# Designing a minibinder against a DUF2267 protein

The target is a DUF2267 domain-containing protein from Amycolatopsis.

Target sequence: MSVHTDPFARAESTARAWLALVGRELGTDDRVLAHRVLRAWLHGVRDRLPVGPAVRFAAQLPVLLRGEFFDGWNPARVPVPGDVAEFCEQFAAEAGIHQSQVADAVTAVGAALDTSCSAGNLGHVLAALPHPLRTLLTPVAGEPVRTGEGNGR

Starting binder sequence: GEEEKRLREKAQSALLRLRKALKDNGHSEIKLEDYFDEDNNVDFAALAKAMEGADEESKKELRKFHRYSAEYMVPTGGDPEKMKPLKEALHQ

Predicted structure:
Amino acid sequence: MSVHTDPFARAESTARAWLALVGRELGTDDRVLAHRVLRAWLHGVRDRLPVGPAVRFAAQLPVLLRGEFFDGWNPARVPVPGDVAEFCEQFAAEAGIHQSQVADAVTAVGAALDTSCSAGNLGHVLAALPHPLRTLLTPVAGEPVRTGEGNGR
Amino acid sequence: GEEEKRLREKAQSALLRLRKALKDNGHSEIKLEDYFDEDNNVDFAALAKAMEGADEESKKELRKFHRYSAEYMVPTGGDPEKMKPLKEALHQ
């Protein structure tokens, strides 16, 4: 059965492509880490969006990652407060990374999603975030330069 | 603390390098001050859009400033008072 005729194989292949891009942006071959980081990003953003924008953002995701986005969502309790410190603390805890790694991880996911989503649409969806989070989370197009590594290749 | 100061200075330097790259590459019409709001948040979406036609050196400096701003925002929470020195670097 080819990937073109098997919808589960196609869904899996698409999700794996997005995870591989997250891993490349993170500079890691650790796919479990890439998945935890992506999941933490999705949940942190989901919970700080009103319900409408959250649903519209989820529509940008391949179906398996859309399932991840909604896993554990309580729409009766969103949006949660949008302060940056709380977002970063919760992100680090869910991703299993140190606070000093948060900026690189957040930027890496943003770059991967900006590449994977329709051009400009991620920025429009994130415009519903409180402004400091919007500044932190809105990707800038192009090849990322990792923080702390100097000028990249 | 010392780490916070280091991150602030790193972001300030990246902002000044971005300004220099824009000037050196013929994009002096892009005034970086205009992209800071009243709470000293940077509107990276608007700035990136304004720079769509810019050269690759300037776009690279934008990406560095974006990343270093994110580094500084983690410990500071994006507090307007702590972000203010970034904007002020453009006037010095």
């Amino acid at each position: 059965m080819s990937v073109h005729t098997d919808p589960f194989a196609r869904a899996e292949s698409t999700a794996r492509a997005w995870l591989a891009l997250v891993g490349r942006e993170l500079g890691t071959d650790d796919r479990v880490l890439a998945h935890r980081v992506l999941r933490a990003w999705l949940h942190g953003v989901r919970d700080r969006l009103p319900v409408g924008p959250a649903v519209r953002f989820a529509a940008q995701l391949p179906v398996l990652l859309r399932g991840e986005f909604f896993d554990g969502w309580n729409p009766a309790r969103v949006p949660v407060p949008g302060d940056v410190a709380e977002f970063c603390e919760q992100f680090a805890a869910e991703a299993g990374i140190h606070q000093s790694q948060v900026a690189d991880a957040v930027t890496a996911v943003g770059a991967a999603l900006d590449t994977s989503c329709s051009a400009g649409n991620l920025g429009h969806v994130l415009a519903a975030l409180p402004h400091p989070l919007r500044t932190l989370l809105t990707p800038v197009a192009g090849e990322p330069v990792r923080t702390g590594e100097g000028n990249g290749r | 603390g010392e780490e916070e100061k280091r991150l602030r200075e790193k972001a300030q330097s990246a902002l000044l390098r971005l300004r220099k790259a824009l000037k050196d590459n013929g994009h002096s019409e892009i005034k970086l001050e205009d992209y800071f709001d009243e709470d000293n948040n940077v509107d990276f979406a608007a700035l990136a859009k304004a720079m769509e036609g810019a050269d690759e050196e300037s776009k690279k400096e934008l990406r560095k400033f974006h990343r270093y701003s994110a580094e500084y925002m983690v410990p500071t929470g994006g507090d307007p008072e702590k972000m203010k020195p970034l904007k002020e670097a453009l006037h010095q």

All structures and binding effects described here are computed predictions, not laboratory measurements.

## Trial 1

Q: Would you keep or drop a binder that changes aspartate 37 to asparagine and phenylalanine 44 to leucine?

A: Drop it; predicted binding suffers badly. Binder position 37 grazes target His131 with either side chain. In the binder's second helix, Phe44 rests against target Thr135 and Val140, whereas the smaller leucine reaches only Thr135. Lost hydrophobic packing is a plausible cause, though this trial cannot separate the mutations.

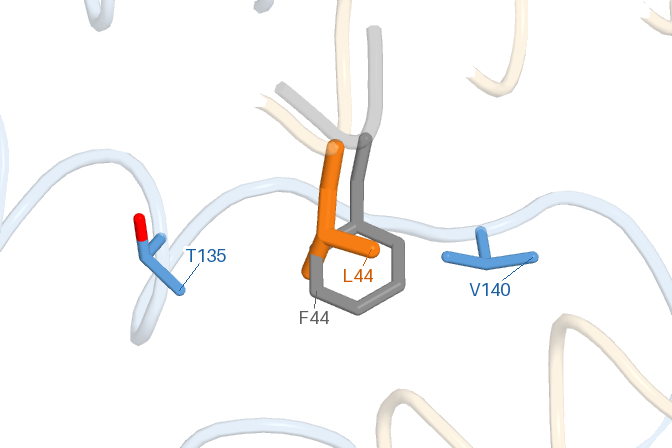
Binder phenylalanine 44 (gray, old) to leucine (orange, new), with target Thr135 and Val140 in blue. Only one of the repeated predictions is pictured each time, with dashes for its possible hydrogen bonds; some don't hold up in repeat predictions, and the text doesn't count them.

## Trial 2

Q: Put plainly, does asparagine 41 to serine help or harm the binder?

A: Neither, really, in the prediction, so the parent stays. In a binder loop, Asn41 lies against target His131 and Pro132; the shorter serine retains only His131. Binder Arg67 and Tyr68 also leave target Thr147, suggesting that these lost contacts contribute little.

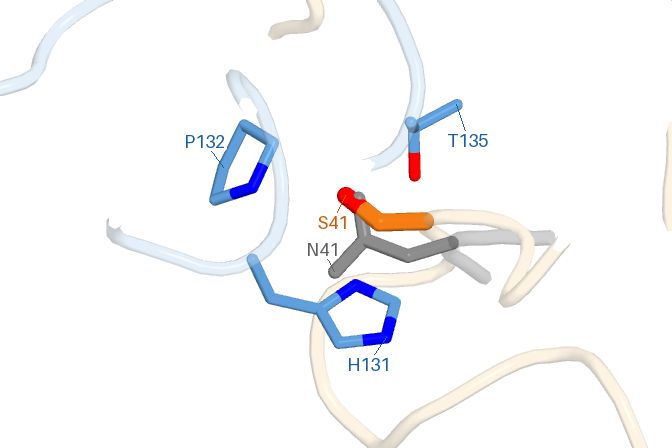
Binder asparagine 41 to serine, beside target His131, Pro132 and Thr135.

## Trial 3

Q: What happens to binding if we change the binder's arginine 67 to lysine?

A: Predicted binding is roughly unchanged, and the parent remains. Arg67, in the binder's third helix, touches target Thr107 and Thr147 and hydrogen-bonds to the Val145 backbone. Lysine instead forms a salt bridge with target Asp104, while binder Tyr68 and Glu71 lose interactions with Thr147. The new charge pair may offset the losses.

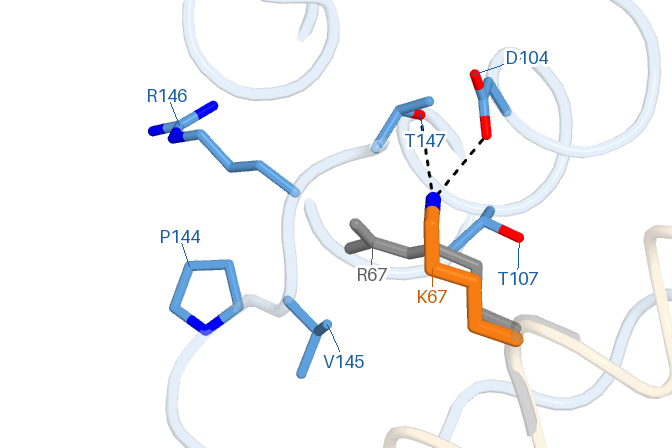
Binder arginine 67 to lysine, with target Asp104, Thr107, Val145 and Thr147.

## Trial 4

Q: Could asparagine 41 to valine, together with arginine 63 to tyrosine, give the binder a tighter hold?

A: No, the modelled hold is much looser. The loop valine keeps target His131 but trades Pro132 for Thr135. In the third helix, binder Arg63 lies along target Val140, Gly142 and Glu143; tyrosine exchanges Gly142 for Pro144 and still hydrogen-bonds to Glu143. The binder also shifts, losing interactions with target Thr147. Either mutation could be responsible.

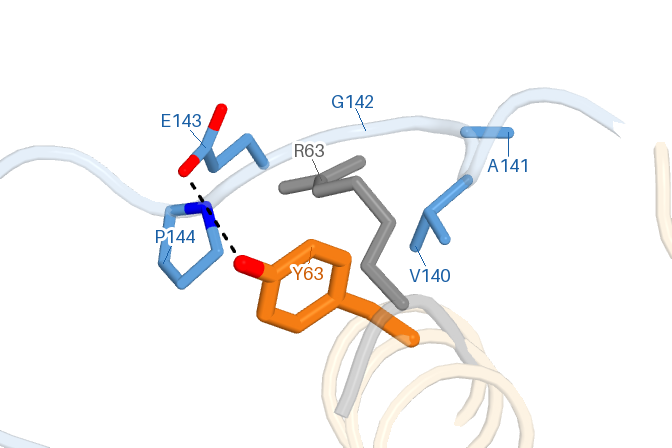
Binder arginine 63 to tyrosine, alongside target Val140 through Pro144.

## Trial 5

Q: After alanine 70 to tyrosine, does the binder attach better than before?

A: No, it is predicted to attach far less well. Ala70, in the binder's third helix, just brushes target Ala103, Thr107 and Leu136. With tyrosine, no reliable bound arrangement emerges. The light contact probably marks a space that fits a methyl group but little more.

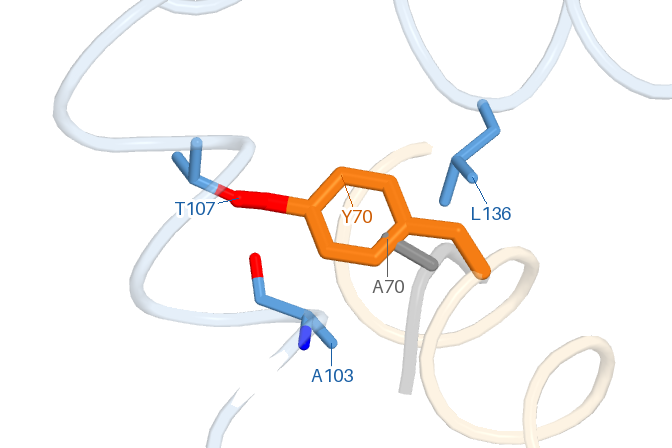
Binder alanine 70 to tyrosine, with target Ala103, Thr107 and Leu136.

## Trial 6

Q: Would you keep or drop a binder carrying alanine 45 to histidine and lysine 64 to leucine?

A: Drop it; computed binding suffers. Binder position 45, in the second helix, gives up a faint contact with target Thr138, while position 64, in the third, gains one with target Val145. Binder Glu71 loses its hydrogen bond to target Thr147, but that also happens harmlessly in trial 3. The contacts leave this decline unexplained.

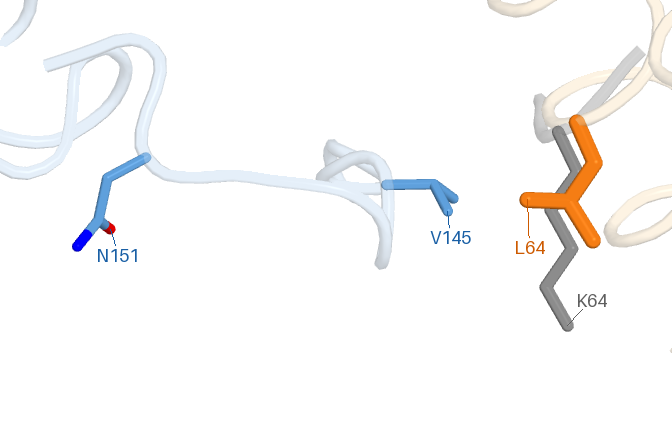
Binder lysine 64 to leucine, with target Val145 and Asn151.

## Trial 7

Q: Does leucine 47 to phenylalanine help or harm the binder?

A: It helps predicted binding, and this variant becomes the parent. Neither side chain at this second-helix position makes lasting contact with the target, so direct contacts do not explain the gain. The larger ring might improve packing within the binder.

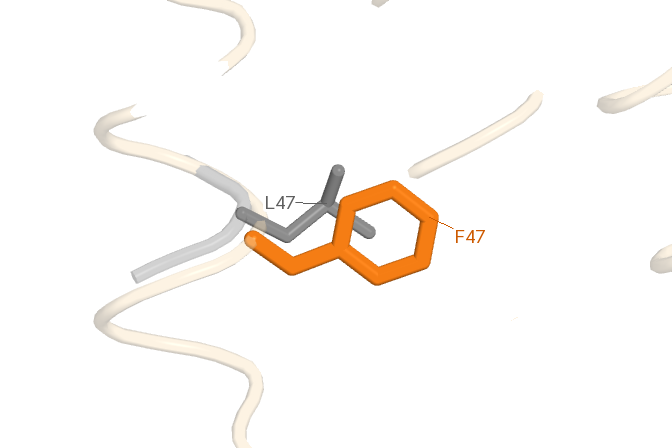
Binder leucine 47 to phenylalanine, with no target residue near enough to draw.

## Trial 8

Q: What happens if the binder takes valine 42 to phenylalanine and methionine 73 to tyrosine?

A: Predicted binding gets much weaker. In the parent, loop residue Val42 makes a backbone hydrogen bond to target Thr135, and third-helix Met73 nestles against target Pro132, Thr135 and Leu136. The variant cannot be placed with confidence. Rigid rings may crowd this patch, though neither mutation is tested alone.

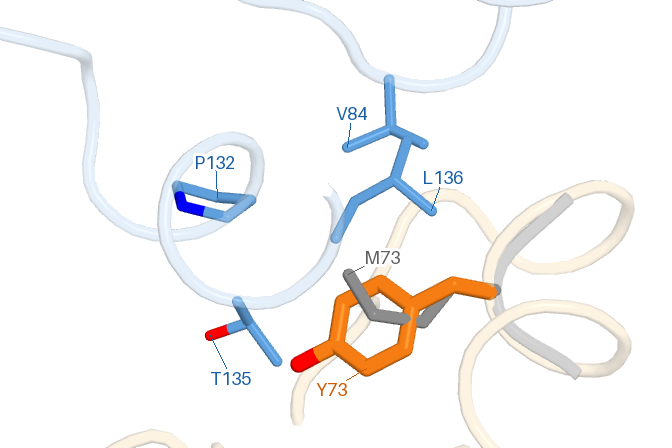
Binder methionine 73 to tyrosine, near target Val84, Pro132, Thr135 and Leu136.

## Trial 9

Q: Could alanine 70 to glutamate tighten the binder's hold?

A: No, a far looser hold is expected. Alanine's light contacts with target Ala103, Thr107 and Leu136 give way to an uncertain placement of the whole binder. Glutamate and the earlier tyrosine differ chemically but both outsize alanine, which points to limited room. Burying a charge could add to the cost.

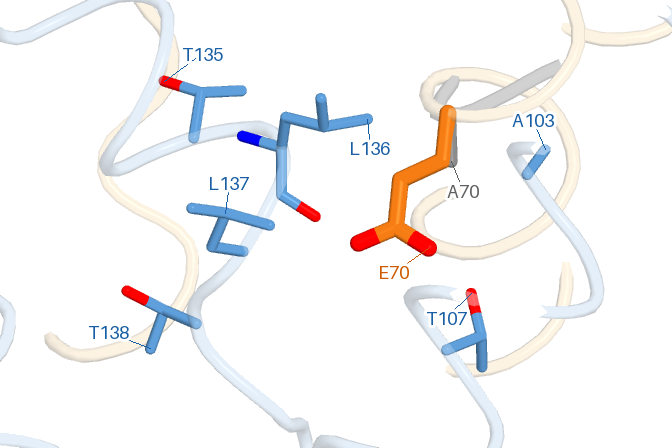
Binder alanine 70 to glutamate, overlaid on the parent's pose near target Ala103, Thr107 and Leu136.

## Trial 10

Q: Could you say whether the binder attaches better after glutamate 71 to tyrosine?

A: It attaches much less well in the prediction. Third-helix Glu71 touches target Ala103 and sits near the similarly charged Asp104. Tyrosine keeps the first contact and hydrogen-bonds to Asp104, which looks attractive locally. However, binder Phe44 and Leu62 lose target Val140, and binder Val74 loses target Val102. These hydrophobic losses may outweigh the gains, which include new contacts from binder Arg63 and His66.

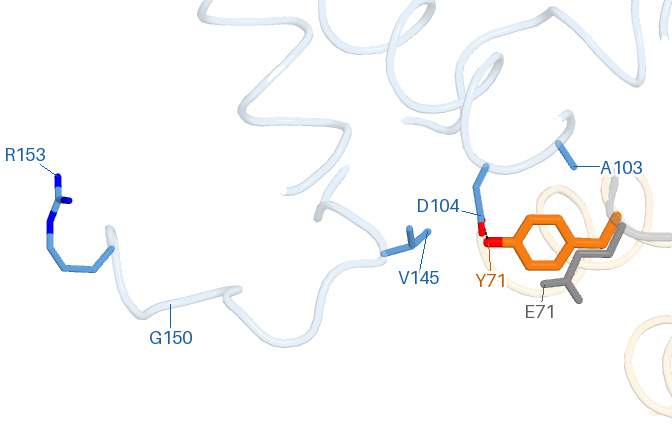
Binder glutamate 71 to tyrosine, with target Ala103, Asp104 and Val145.

## Trial 11

Q: Would you keep or drop a binder with asparagine 41 to tyrosine and alanine 48 to lysine?

A: Keep it; predicted binding improves, and both mutations enter the parent. Binder Asn41 by now touches only target His131, while the broader tyrosine also covers Pro132. In the second helix, binder Ala48 has no stable target contact, but the long, positive lysine forms a salt bridge with target Asp114. Binder Arg63 also gains packing against target Val140. Either mutation, or both, may supply the benefit.

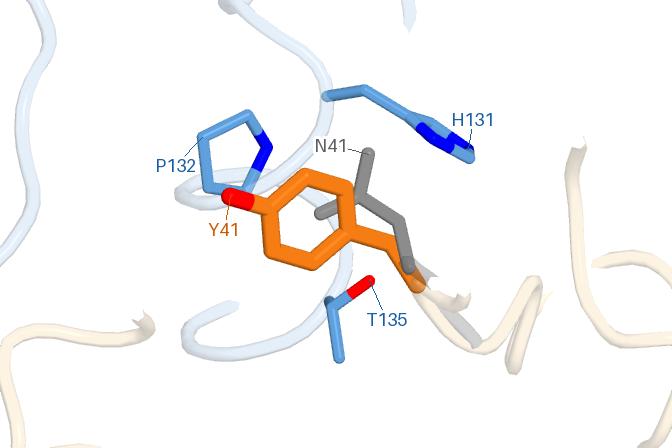
Binder asparagine 41 to tyrosine, beside target His131, Pro132 and Thr135.

## Trial 12

Q: In plain terms, does serine 69 to tyrosine help or harm the binder?

A: It harms modelled binding. Third-helix Ser69 makes no consistent target contact, and tyrosine only skims target Thr135. Although binder Tyr41 and His66 gain contacts, binder Phe44 loses target Thr135, binder Arg63 loses target Val140, and binder Arg67 loses its salt bridge to target Asp104. The added bulk seems to unsettle its neighbors.

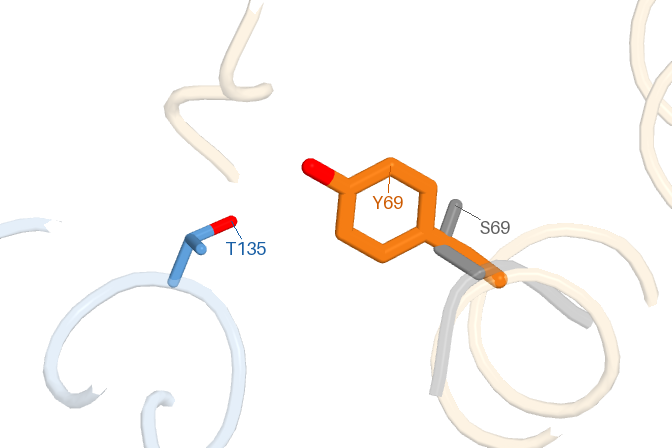
Binder serine 69 to tyrosine, next to target Thr135.

## Trial 13

Q: What happens to binding if we go with histidine 66 to arginine in the binder?

A: It is predicted to improve, making this the new parent. From the third helix, His66 touches target Val140 and hydrogen-bonds to the Thr138 backbone. Arginine preserves both interactions and adds packing against target Thr107 and Pro139, hydrogen bonds to Thr107 and the Leu136 backbone, and a salt bridge with Glu143. Its long reach and positive, donor-rich tip appear well suited to these oxygen atoms. Binder Lys48 also picks up target Val140.

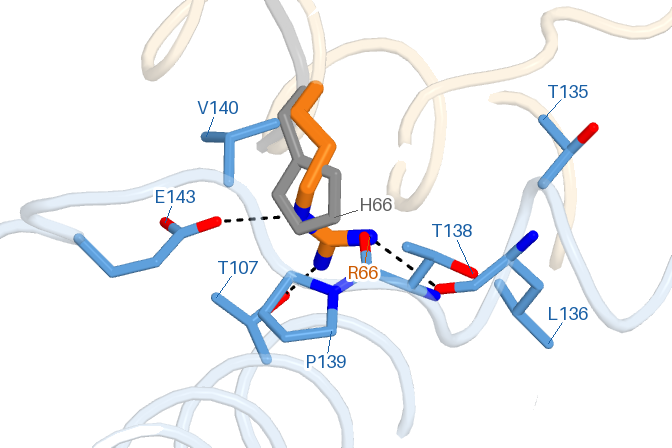
Binder histidine 66 to arginine, among target Thr107, Leu136, Thr138, Pro139, Val140 and Glu143.

## Trial 14

Q: Could phenylalanine 44 to alanine give the binder a firmer grip?

A: No, the computed grip is much looser. The ring spans target Thr135, Thr138 and Val140, while alanine meets only Thr138. Binder Arg66 also loses hydrogen bonds to target Thr107 and Leu136, though it gains one to Thr135 and binder Asp37 settles against target His131. The ring likely both covers the target loop and helps seat Arg66, a reading consistent with the leucine variant in trial 1.

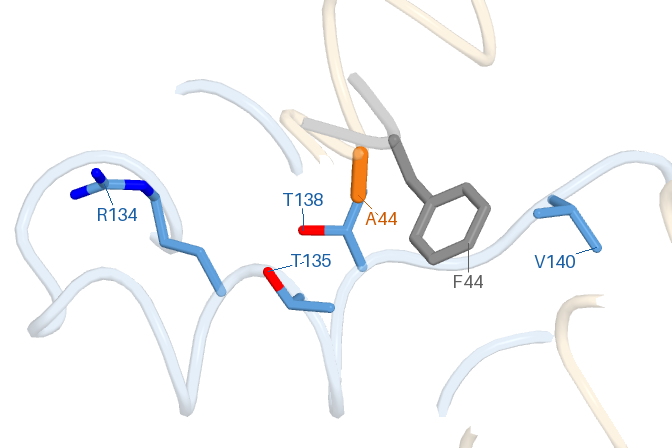
Binder phenylalanine 44 to alanine, with target Arg134, Thr135, Thr138 and Val140.

## Trial 15

Q: After arginine 66 to methionine and methionine 73 to lysine, does the binder attach better?

A: No, predicted attachment is far poorer, and the binder's position becomes uncertain. Methionine cannot reproduce the hydrogen bonds of binder Arg66 or its salt bridge to target Glu143. Lysine would bring a charge to the largely nonpolar patch at target Pro132 and Leu136. Both are plausible costs, but their shares are unknown.

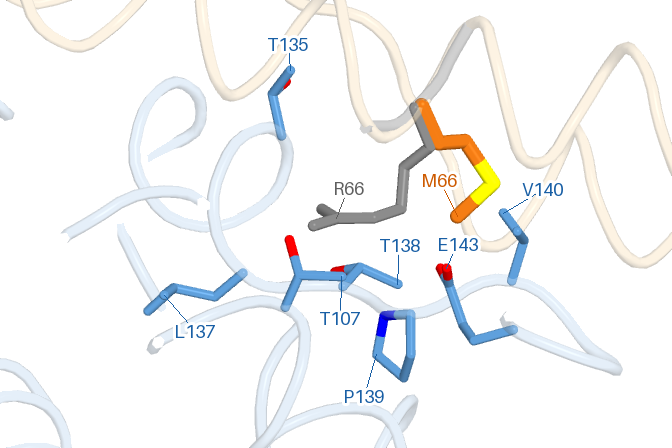
Binder arginine 66 to methionine, overlaid on the parent's pose near target Thr107, Thr138, Val140 and Glu143.

## Trial 16

Q: Would you keep or drop a binder combining tyrosine 41 to leucine with alanine 70 to tyrosine?

A: Drop it; expected binding falls sharply, and no dependable complex emerges. Leucine removes the ring that covers target His131 and Pro132, while tyrosine adds bulk facing target Ala103, Thr107 and Leu136. Binder Tyr70 alone is enough for a similar result in trial 5, so this says little about Leu41.

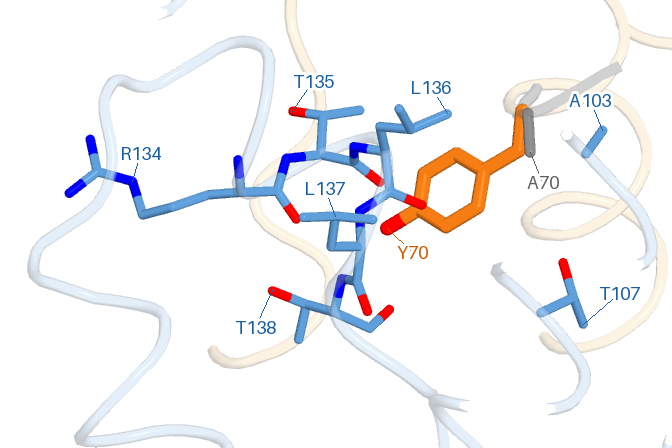
Binder alanine 70 to tyrosine, overlaid on the parent's pose beside target Ala103, Thr107 and Leu136.

## Trial 17

Q: Do valine 42 to glutamine and methionine 73 to lysine together help or harm the binder?

A: They greatly harm predicted binding, leaving no trustworthy placement. The parent's Val42 bonds to target Thr135 through the backbone, which glutamine could in principle preserve. Lysine, however, replaces the nonpolar side chain lying against target Pro132, Thr135 and Leu136. Every variant lacking binder Met73 fares badly, but each carries another mutation, so its importance remains an inference.

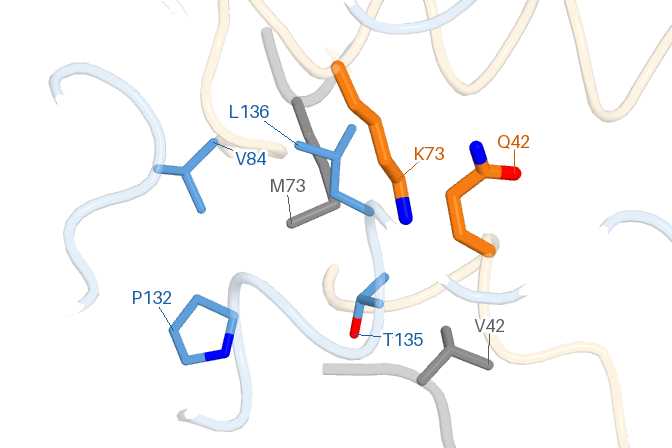
Binder methionine 73 to lysine and valine 42 to glutamine, with target Val84, Pro132, Thr135 and Leu136.

## What this target wants from a binder

The best design comes from trial 13 and carries asparagine 41 to tyrosine, leucine 47 to phenylalanine, alanine 48 to lysine and histidine 66 to arginine. It is predicted to bind far better than the start, with a confidently modelled interface.

Final binder sequence: GEEEKRLREKAQSALLRLRKALKDNGHSEIKLEDYFDEDNYVDFAAFKKAMEGADEESKKELRKFRRYSAEYMVPTGGDPEKMKPLKEALHQ

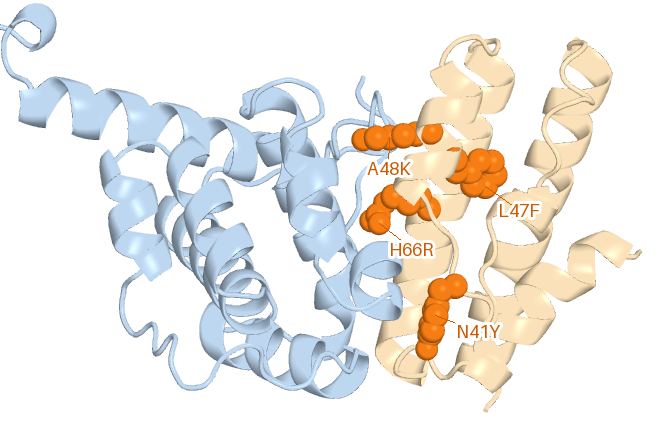
The final complex, with the target pale blue, the binder pale orange and side chains that differ from the start as orange spheres.

The predictions favor a binder that grips the target from His131 to Glu143. At the center, binder position 44 calls for a broad hydrophobic ring, and position 66 for arginine's hydrogen bonds and charge. Flexible, nonpolar Met73 appears worth preserving in the binder, as does Val74, which lies against target Cys88, Gln99, Val102 and Ala103 but is never mutated. Binder Tyr41 and Lys48 are favored as a pair, covering target His131 and Pro132 and pairing with target Asp114. Binder Phe47 seems to help indirectly.

The predictions also favor keeping binder position 70 small, and avoiding tyrosine at 69 or 71 and smaller side chains at 44. Lysine is tolerated at 67. Above all, they caution against gaining one local contact at the expense of packing elsewhere, particularly around target Val140.